Interviewer: The target is serine acetyltransferase from Rhodobacterales.

Target sequence: MSVRPKLLRAPLTVLYRIGTKLTEWFCGIMLPYTVIVGRRVRLEHFGGMILIASAIGDEVTIRQNTTFGIVRVGGEIEWPVIGDGADIGAGAVIIGDVKVGKGARIGANAVVLKDVPANASAVGVPARNIVKA

Starting binder: SIYKKFREAFDYVLRLLGFSDEEADIFWERLSNHIQFIPTKDMPVIDIDLSSEEARVFKKLIDVLQDENNKERFKKAREEVKRVWLGN

A model of the two together, with the target as the first chain:
Amino acid sequence: MSVRPKLLRAPLTVLYRIGTKLTEWFCGIMLPYTVIVGRRVRLEHFGGMILIASAIGDEVTIRQNTTFGIVRVGGEIEWPVIGDGADIGAGAVIIGDVKVGKGARIGANAVVLKDVPANASAVGVPARNIVKA
Amino acid sequence: SIYKKFREAFDYVLRLLGFSDEEADIFWERLSNHIQFIPTKDMPVIDIDLSSEEARVFKKLIDVLQDENNKERFKKAREEVKRVWLGN
Repeated sequence: MSVRPKLLRAPLTVLYRIGTKLTEWFCGIMLPYTVIVGRRVRLEHFGGMILIASAIGDEVTIRQNTTFGIVRVGGEIEWPVIGDGADIGAGAVIIGDVKVGKGARIGANAVVLKDVPANASAVGVPARNIVKA
Repeated sequence: SIYKKFREAFDYVLRLLGFSDEEADIFWERLSNHIQFIPTKDMPVIDIDLSSEEARVFKKLIDVLQDENNKERFKKAREEVKRVWLGN
């Protein structure tokens, strides 16, 4: 997945946009075409998902009513990055230039405003990181 | 809703720093001027203007909360909140 010539991607981009709009209308999922999405991403219990991120890694699990939000600074948009294997609980909100580390677990209804280390849990409103050992 | 969750996080932070509910309302008014919650069903977007000192102070407060036992950092955070959100 590391090489993507522009000429080969143009028709795929158009098809992706059409599919994204249909998904938004029928499944309640908003996923902009600019989001780089890894393999085997699992979307559990579709509905109420706003997945505005720069990248979503491989083997990420995302549950219902989750929101990834942007931060705008002087016209520059900063998006969340969701690392491989992250587990995003229902109702979670992740805002800004937050890097959710590999294998991190985001608790249900957590409001994540700061980076989450790899394999850590982030819980609460606002979320705080729980790192074992 | 996203607005409600964000307000809960804000209220928690200020309560932890020892501010009253009335003070939190004043601070929210200042902070919320730099946050847009776009309420369209098609594309709800949270737009936070981190160019503002108010929003940047709030982000720094989240960092301070990662070590809630550091009383010196809490004291500094409380004074910075008072300077930025009340003192101007």

All structures and outcomes here are computed predictions, not measurements.

How does A9L/E68K alter the way the binder recognises the target?

Designer: Predicted recognition worsens. Binder A9 rests against target V125 and P126, while binder E68 grazes target R128. The candidate has no reliable placement. Leucine may crowd a spot suited to alanine, or lysine may repel the arginine.

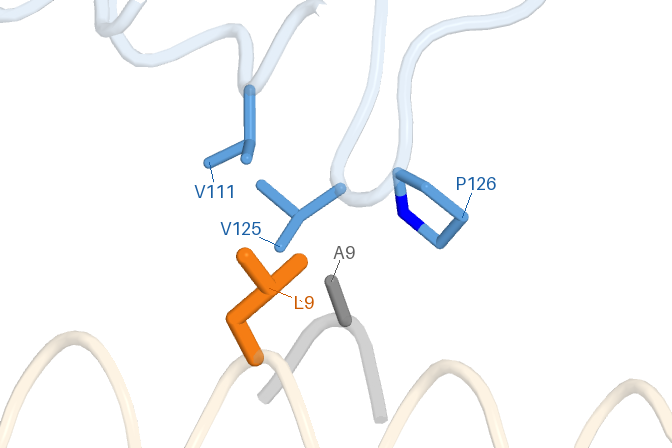
Binder A9L near target V111, V125 and P126, with the old side chain gray, the new orange and target residues blue. These views use one predicted model apiece and draw its polar contacts as dashes; a bond that most other predictions lack is treated as absent in the text.

Interviewer: What's the likely effect of I2V/Q66M?

Designer: Likely a loss in binding. In the parent, our best design so far, first-helix I2 touches target T67 and third-helix Q66 touches target K114. The candidate's position is uncertain, so contacts don't reveal why.

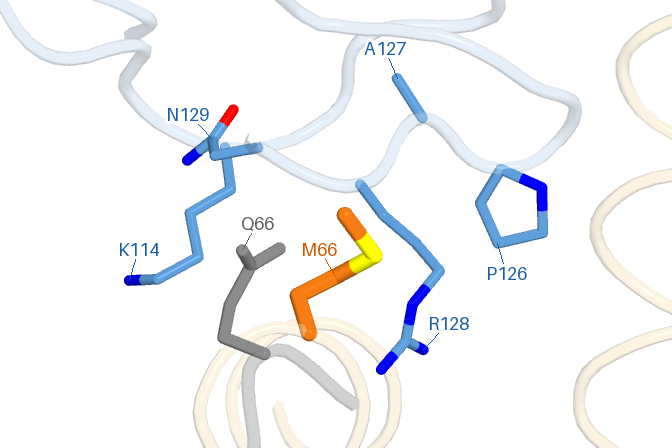
Binder Q66M near target K114, P126 and R128.

Interviewer: Any binding penalty from I2L/E8W?

Designer: Yes, a predicted penalty. Leucine reshapes the side chain beside target T67, and tryptophan adds bulk where glutamate skims target V125. Either might explain why no convincing complex emerges.

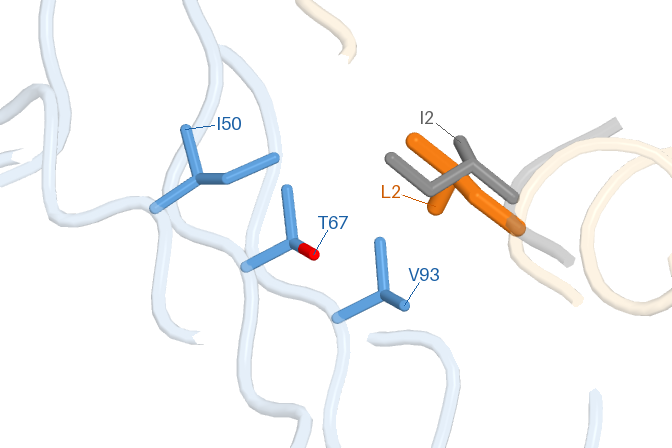
Binder I2L near target I50, T67 and V93.

Interviewer: If the parent acquires I2A/K4E/K5Q/D47E, which direction would binding move?

Designer: Sharply upward, most likely, and this becomes the parent. Binder Q5 hydrogen-bonds to the backbone of target G91 and N109, residues the lysine also reaches, and adds packing against target V93 and V111. Binder E47 keeps the salt bridge to target R72 and picks up target I70, which binder V45 releases. Binder A2 still touches target T67, and position 4 has no lasting contact either way. The added packing plausibly helps, but no swap earns the credit alone.

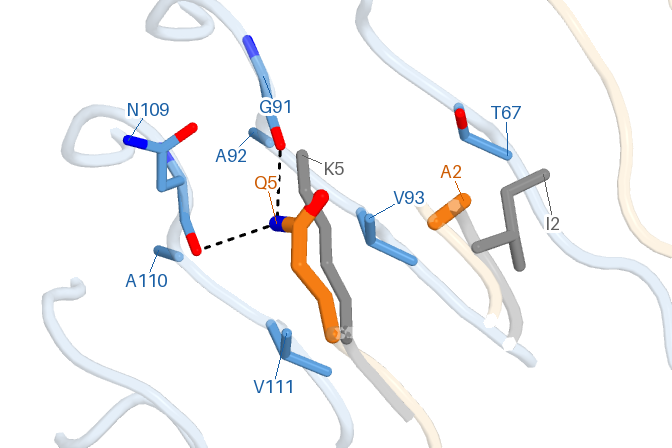
Binder K5Q and I2A near target T67, G91, V93, N109 and V111.

Interviewer: Is E47A/S51N/L65R/E68Q something I'd regret ordering, binding-wise?

Designer: Probably; predicted binding gets much worse, with no dependable fit. Binder E47 and E68 lose the charges that pair with target R72 and R128. L65R also puts a charge against nonpolar target L113 and P126.

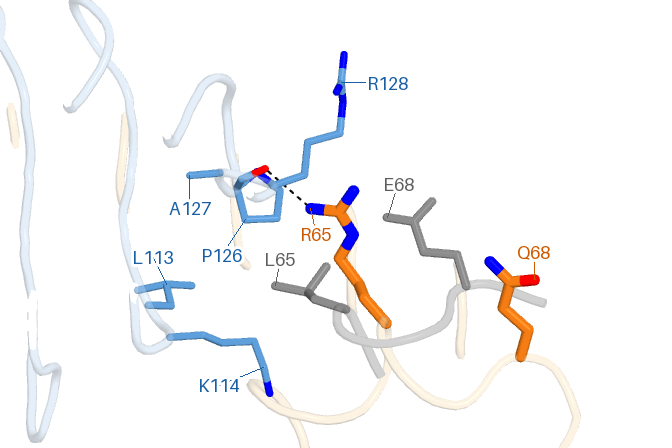
Binder L65R and E68Q near target L113, K114, P126 and R128.

Interviewer: How does Q5E/F58Y alter recognition?

Designer: Modelled recognition worsens greatly, leaving the placement unclear. Binder F58 only brushes target V71 and I95, so I suspect Q5E more: glutamate lacks the amide that can donate hydrogen bonds to the target backbone.

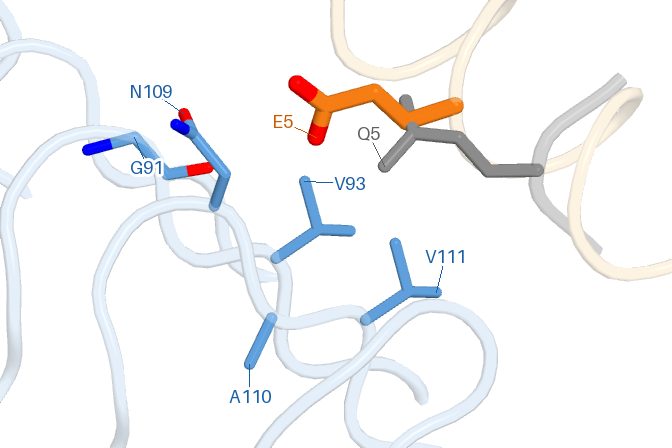
Binder Q5E near target G91, V93 and N109.

Interviewer: What's the likely effect of A9M/F37W/A55G/I62V?

Designer: Likely a large loss, with no settled arrangement. Methionine may overfill the space by target V111 and P126. Meanwhile, A55G and I62V trim third-helix side chains that meet target V73 and L113, respectively.

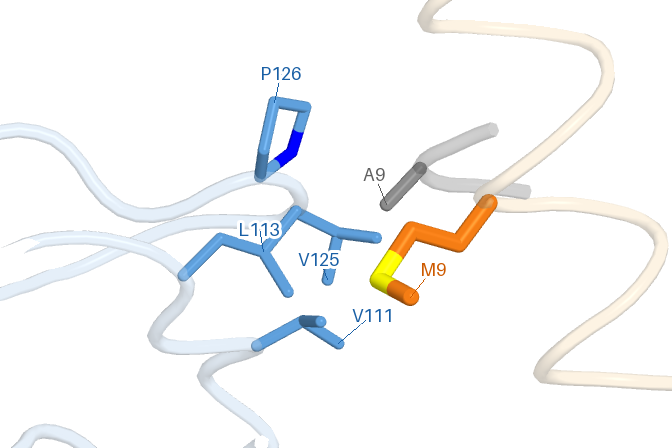
Binder A9M near target V111, V125 and P126.

Interviewer: Any binding penalty from F6M/Y12L/V45Y/E68W?

Designer: Yes, a heavy predicted penalty, and the docking is uncertain. The swaps remove binder Y12's hydrogen bond and E68's salt bridge to target R128. Tyrosine may also be too large where binder V45 meets target M49 and I52.

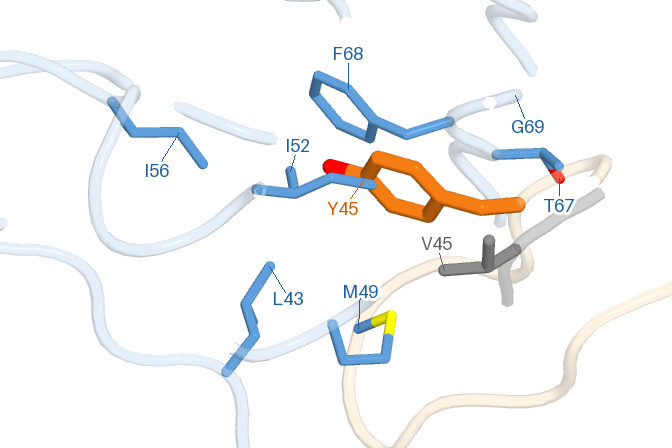
Binder V45Y near target M49, I52 and F68.

Interviewer: Suppose the parent acquires Q5L/I46A/A55L/L65Y. Where would binding move?

Designer: Far downward, most likely, without a credible complex. Leucine cannot reproduce binder Q5's side-chain hydrogen bonds, and I46A shortens a strand residue touching target T67. The other swaps add bulk beside target V73 and L113.

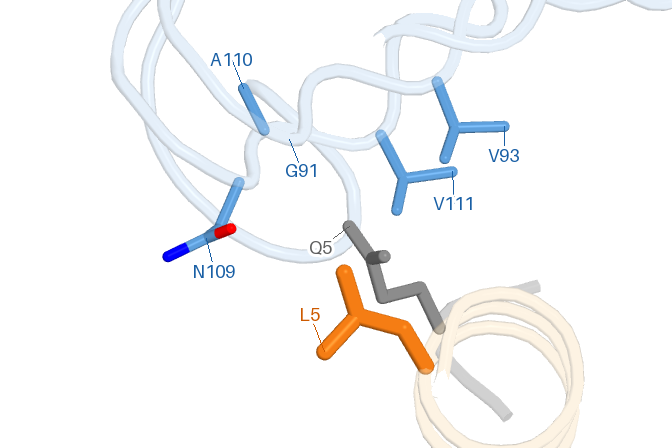
Binder Q5L near target G91, N109 and V111.

Interviewer: Would I regret ordering I46M/Q66K?

Designer: No, it improves predicted binding and becomes the parent. Binder M46 keeps isoleucine's contact with target T67 and its backbone hydrogen bonds to target F68 and I70, and also reaches target I95. Binder position 66 only grazes target K114, before and after. Flexible methionine reaching a hydrophobic neighbour is the plausible explanation, though the swaps aren't separated.

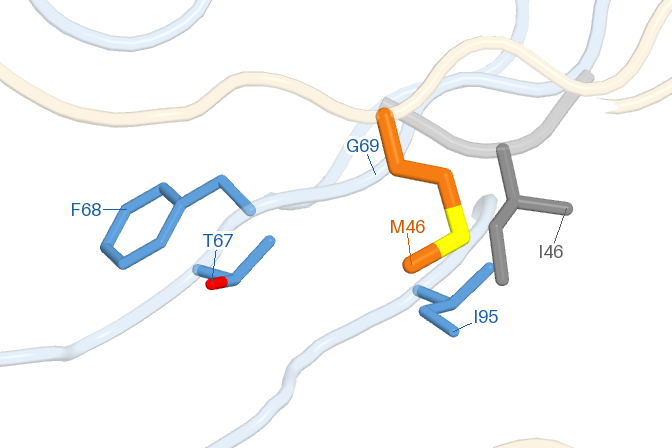
Binder I46M near target T67, F68 and I95.

Interviewer: How does K41P/E54Q change recognition?

Designer: Predicted recognition worsens. Binder loop residue K41 lies against target R17, a contact proline gives up, while position 54 has no steady partner either way. The binder shifts, its F6 gaining target L113 and its M46 losing target T67. Proline may be constraining the loop.

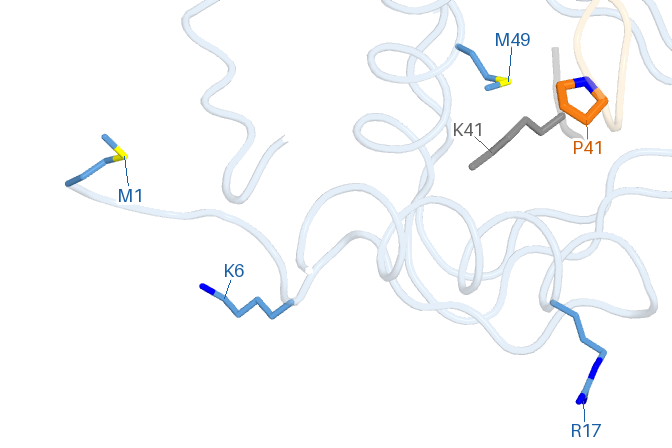
Binder K41P near target R17 and M49.

Interviewer: What's the likely effect of Y12L/F37W/L50R/L65F?

Designer: Likely a large loss, with no trustworthy placement. L50R puts a charge where leucine covers target V71, next to positive target R72. Y12L again removes the hydrogen bond to target R128. Both could contribute.

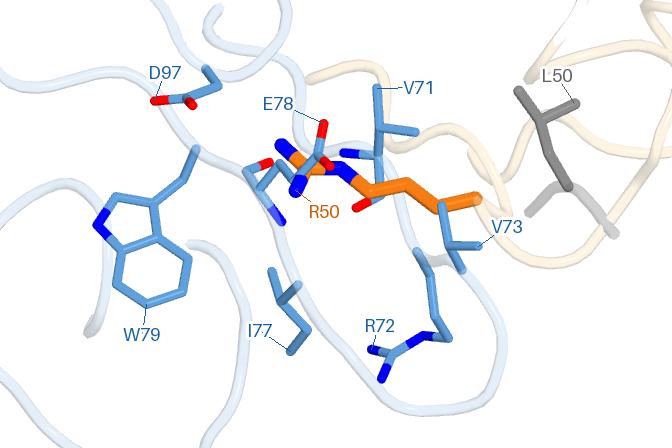
Binder L50R near target V71, R72 and V73.

Interviewer: Any penalty from Q5M/I48R/L50D/S52M?

Designer: Yes, a severe one is predicted, and the fit is unresolved. Binder I48 and L50 pair with the target's strand through their backbones and pack against target V71. Charges probably suit that nonpolar spot poorly, and binder Q5's amide goes too.

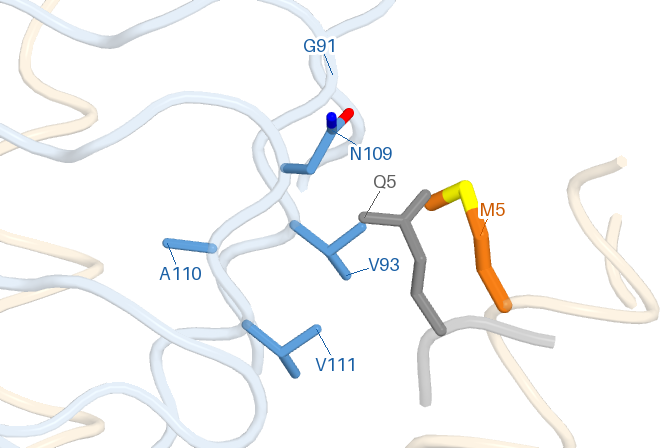
Binder Q5M near target G91, V93 and N109.

Interviewer: If the parent takes on D42G/D49E, which way would binding go?

Designer: Downward, most likely. Glycine drops binder D42's faint contacts with target T13 and M49, while binder position 49 still touches target R72. Binder M46 loses target T67, perhaps through a looser loop, but these small changes don't clearly explain the result.

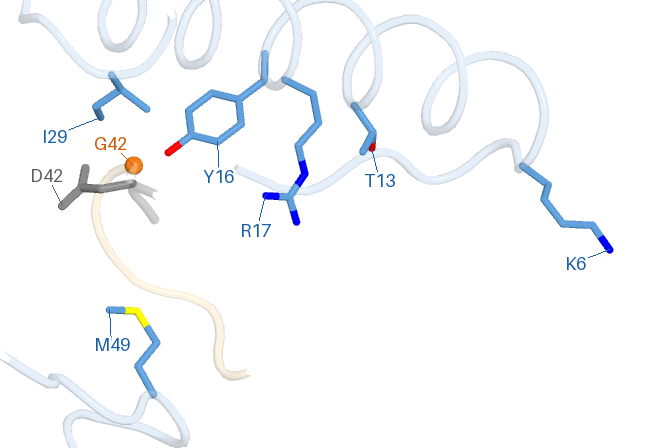
Binder D42G near target T13, R17 and M49.

Interviewer: Is A9E/T40E an order I'd regret?

Designer: Probably; computed binding gets much worse, with no clear docking. Binder A9 nestles against target V111, V125 and P126, and binder T40 against target M49. Burying carboxylates on those nonpolar surfaces is probably costly.

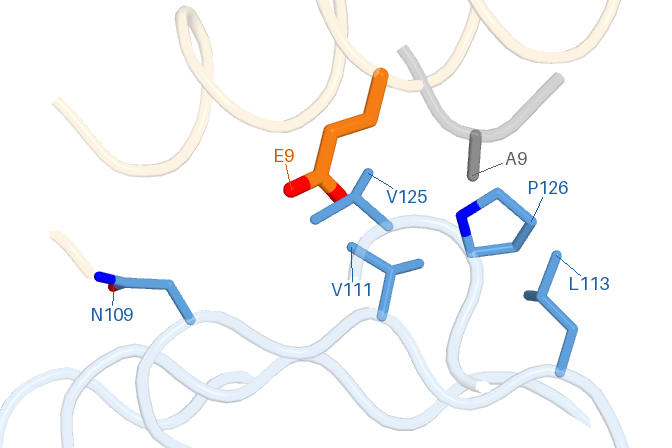
Binder A9E near target V111, V125 and P126.

Interviewer: How does Q5D/Y12P/I48D/E68T alter recognition?

Designer: It worsens greatly in the prediction, which cannot place the binder reliably. Both binder side chains that bond to target R128 go, and proline may disrupt the first helix. Aspartates replace the amide by target G91 and the hydrophobic contact with target V71.

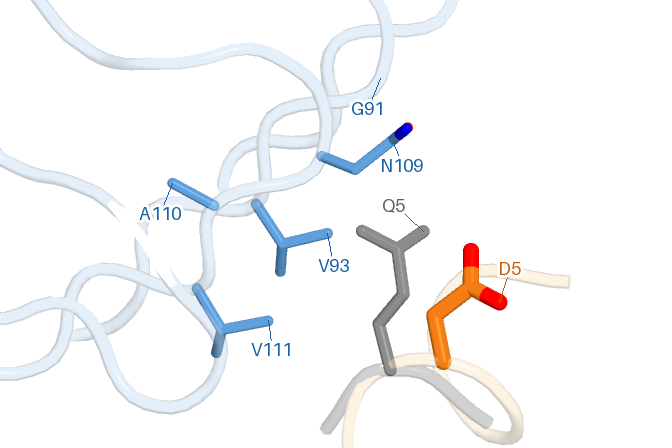
Binder Q5D near target G91, N109 and V111.

Interviewer: What's the likely effect of E8F/E47L/A55G/E68D?

Designer: Likely a large loss, with the complex poorly defined. Leucine cannot keep binder E47's salt bridge to target R72, and glycine removes the methyl touching target V73. E68D keeps its charge but may fall short of target R128.

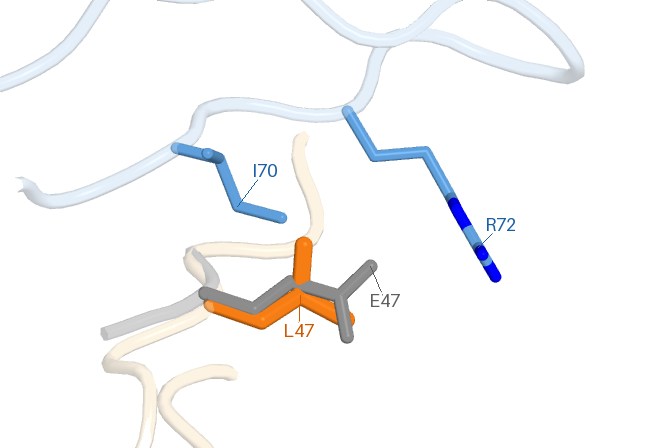
Binder E47L near target I70 and R72.

Interviewer: Any binding penalty from A2L/F10W/D49E/S52Y?

Designer: Yes, a predicted penalty. Binder L2 adds target V93, W10 reaches target L113, Y52 settles against target V73 and G74, and E49 keeps target R72. However, binder F6 trades target I95 for V111, and binder I48 leaves target V71. The added bulk may displace more useful packing.

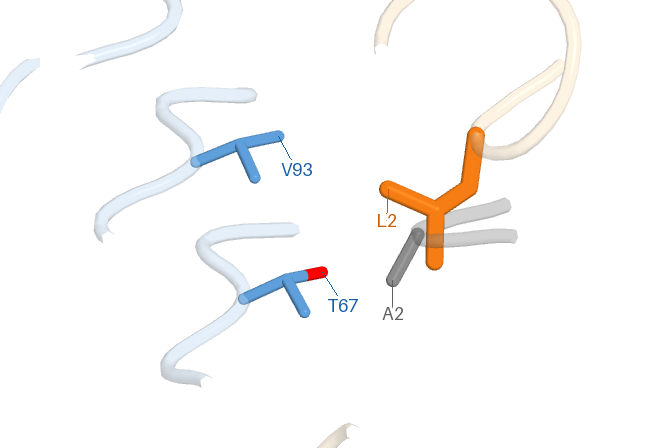
Binder A2L near target T67 and V93.

Interviewer: Which design comes out best?

Designer: The one carrying I2A/K4E/K5Q/D47E and I46M/Q66K. It has a confidently modelled interface and is predicted to bind far better than the start.

Final binder: SAYEQFREAFDYVLRLLGFSDEEADIFWERLSNHIQFIPTKDMPVMEIDLSSEEARVFKKLIDVLKDENNKERFKKAREEVKRVWLGN

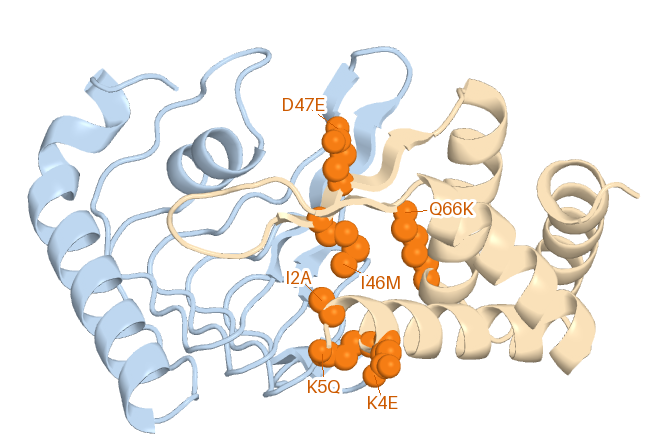
The final complex, with the target pale blue, the binder pale orange and side chains differing from the start as orange spheres.

Interviewer: What does this target want from a binder?

Designer: The predictions favor a binder strand whose backbone pairs with target F68, I70 and R72. Along it, they favor hydrophobic M46 against target T67 and I95, hydrophobic I48 and L50 against target V71, and acidic E47 beside target R72.

On the binder's first helix, they favor Q5's neutral amide at the backbone of target G91 and N109, small alanines at 2 and 9, and F6 against target I95. Binder Y12 and E68 offer target R128 a hydrogen bond and a salt bridge. On the third helix, small A55 meets target V73, and aliphatic I62 and L65 cover target L113.

They disfavor charges on nonpolar patches, lost salt bridges, proline at binder 41 or glycine at 42, and bulk that gains contacts at the expense of existing ones. Because every candidate combines swaps, each preference for a single position remains an inference.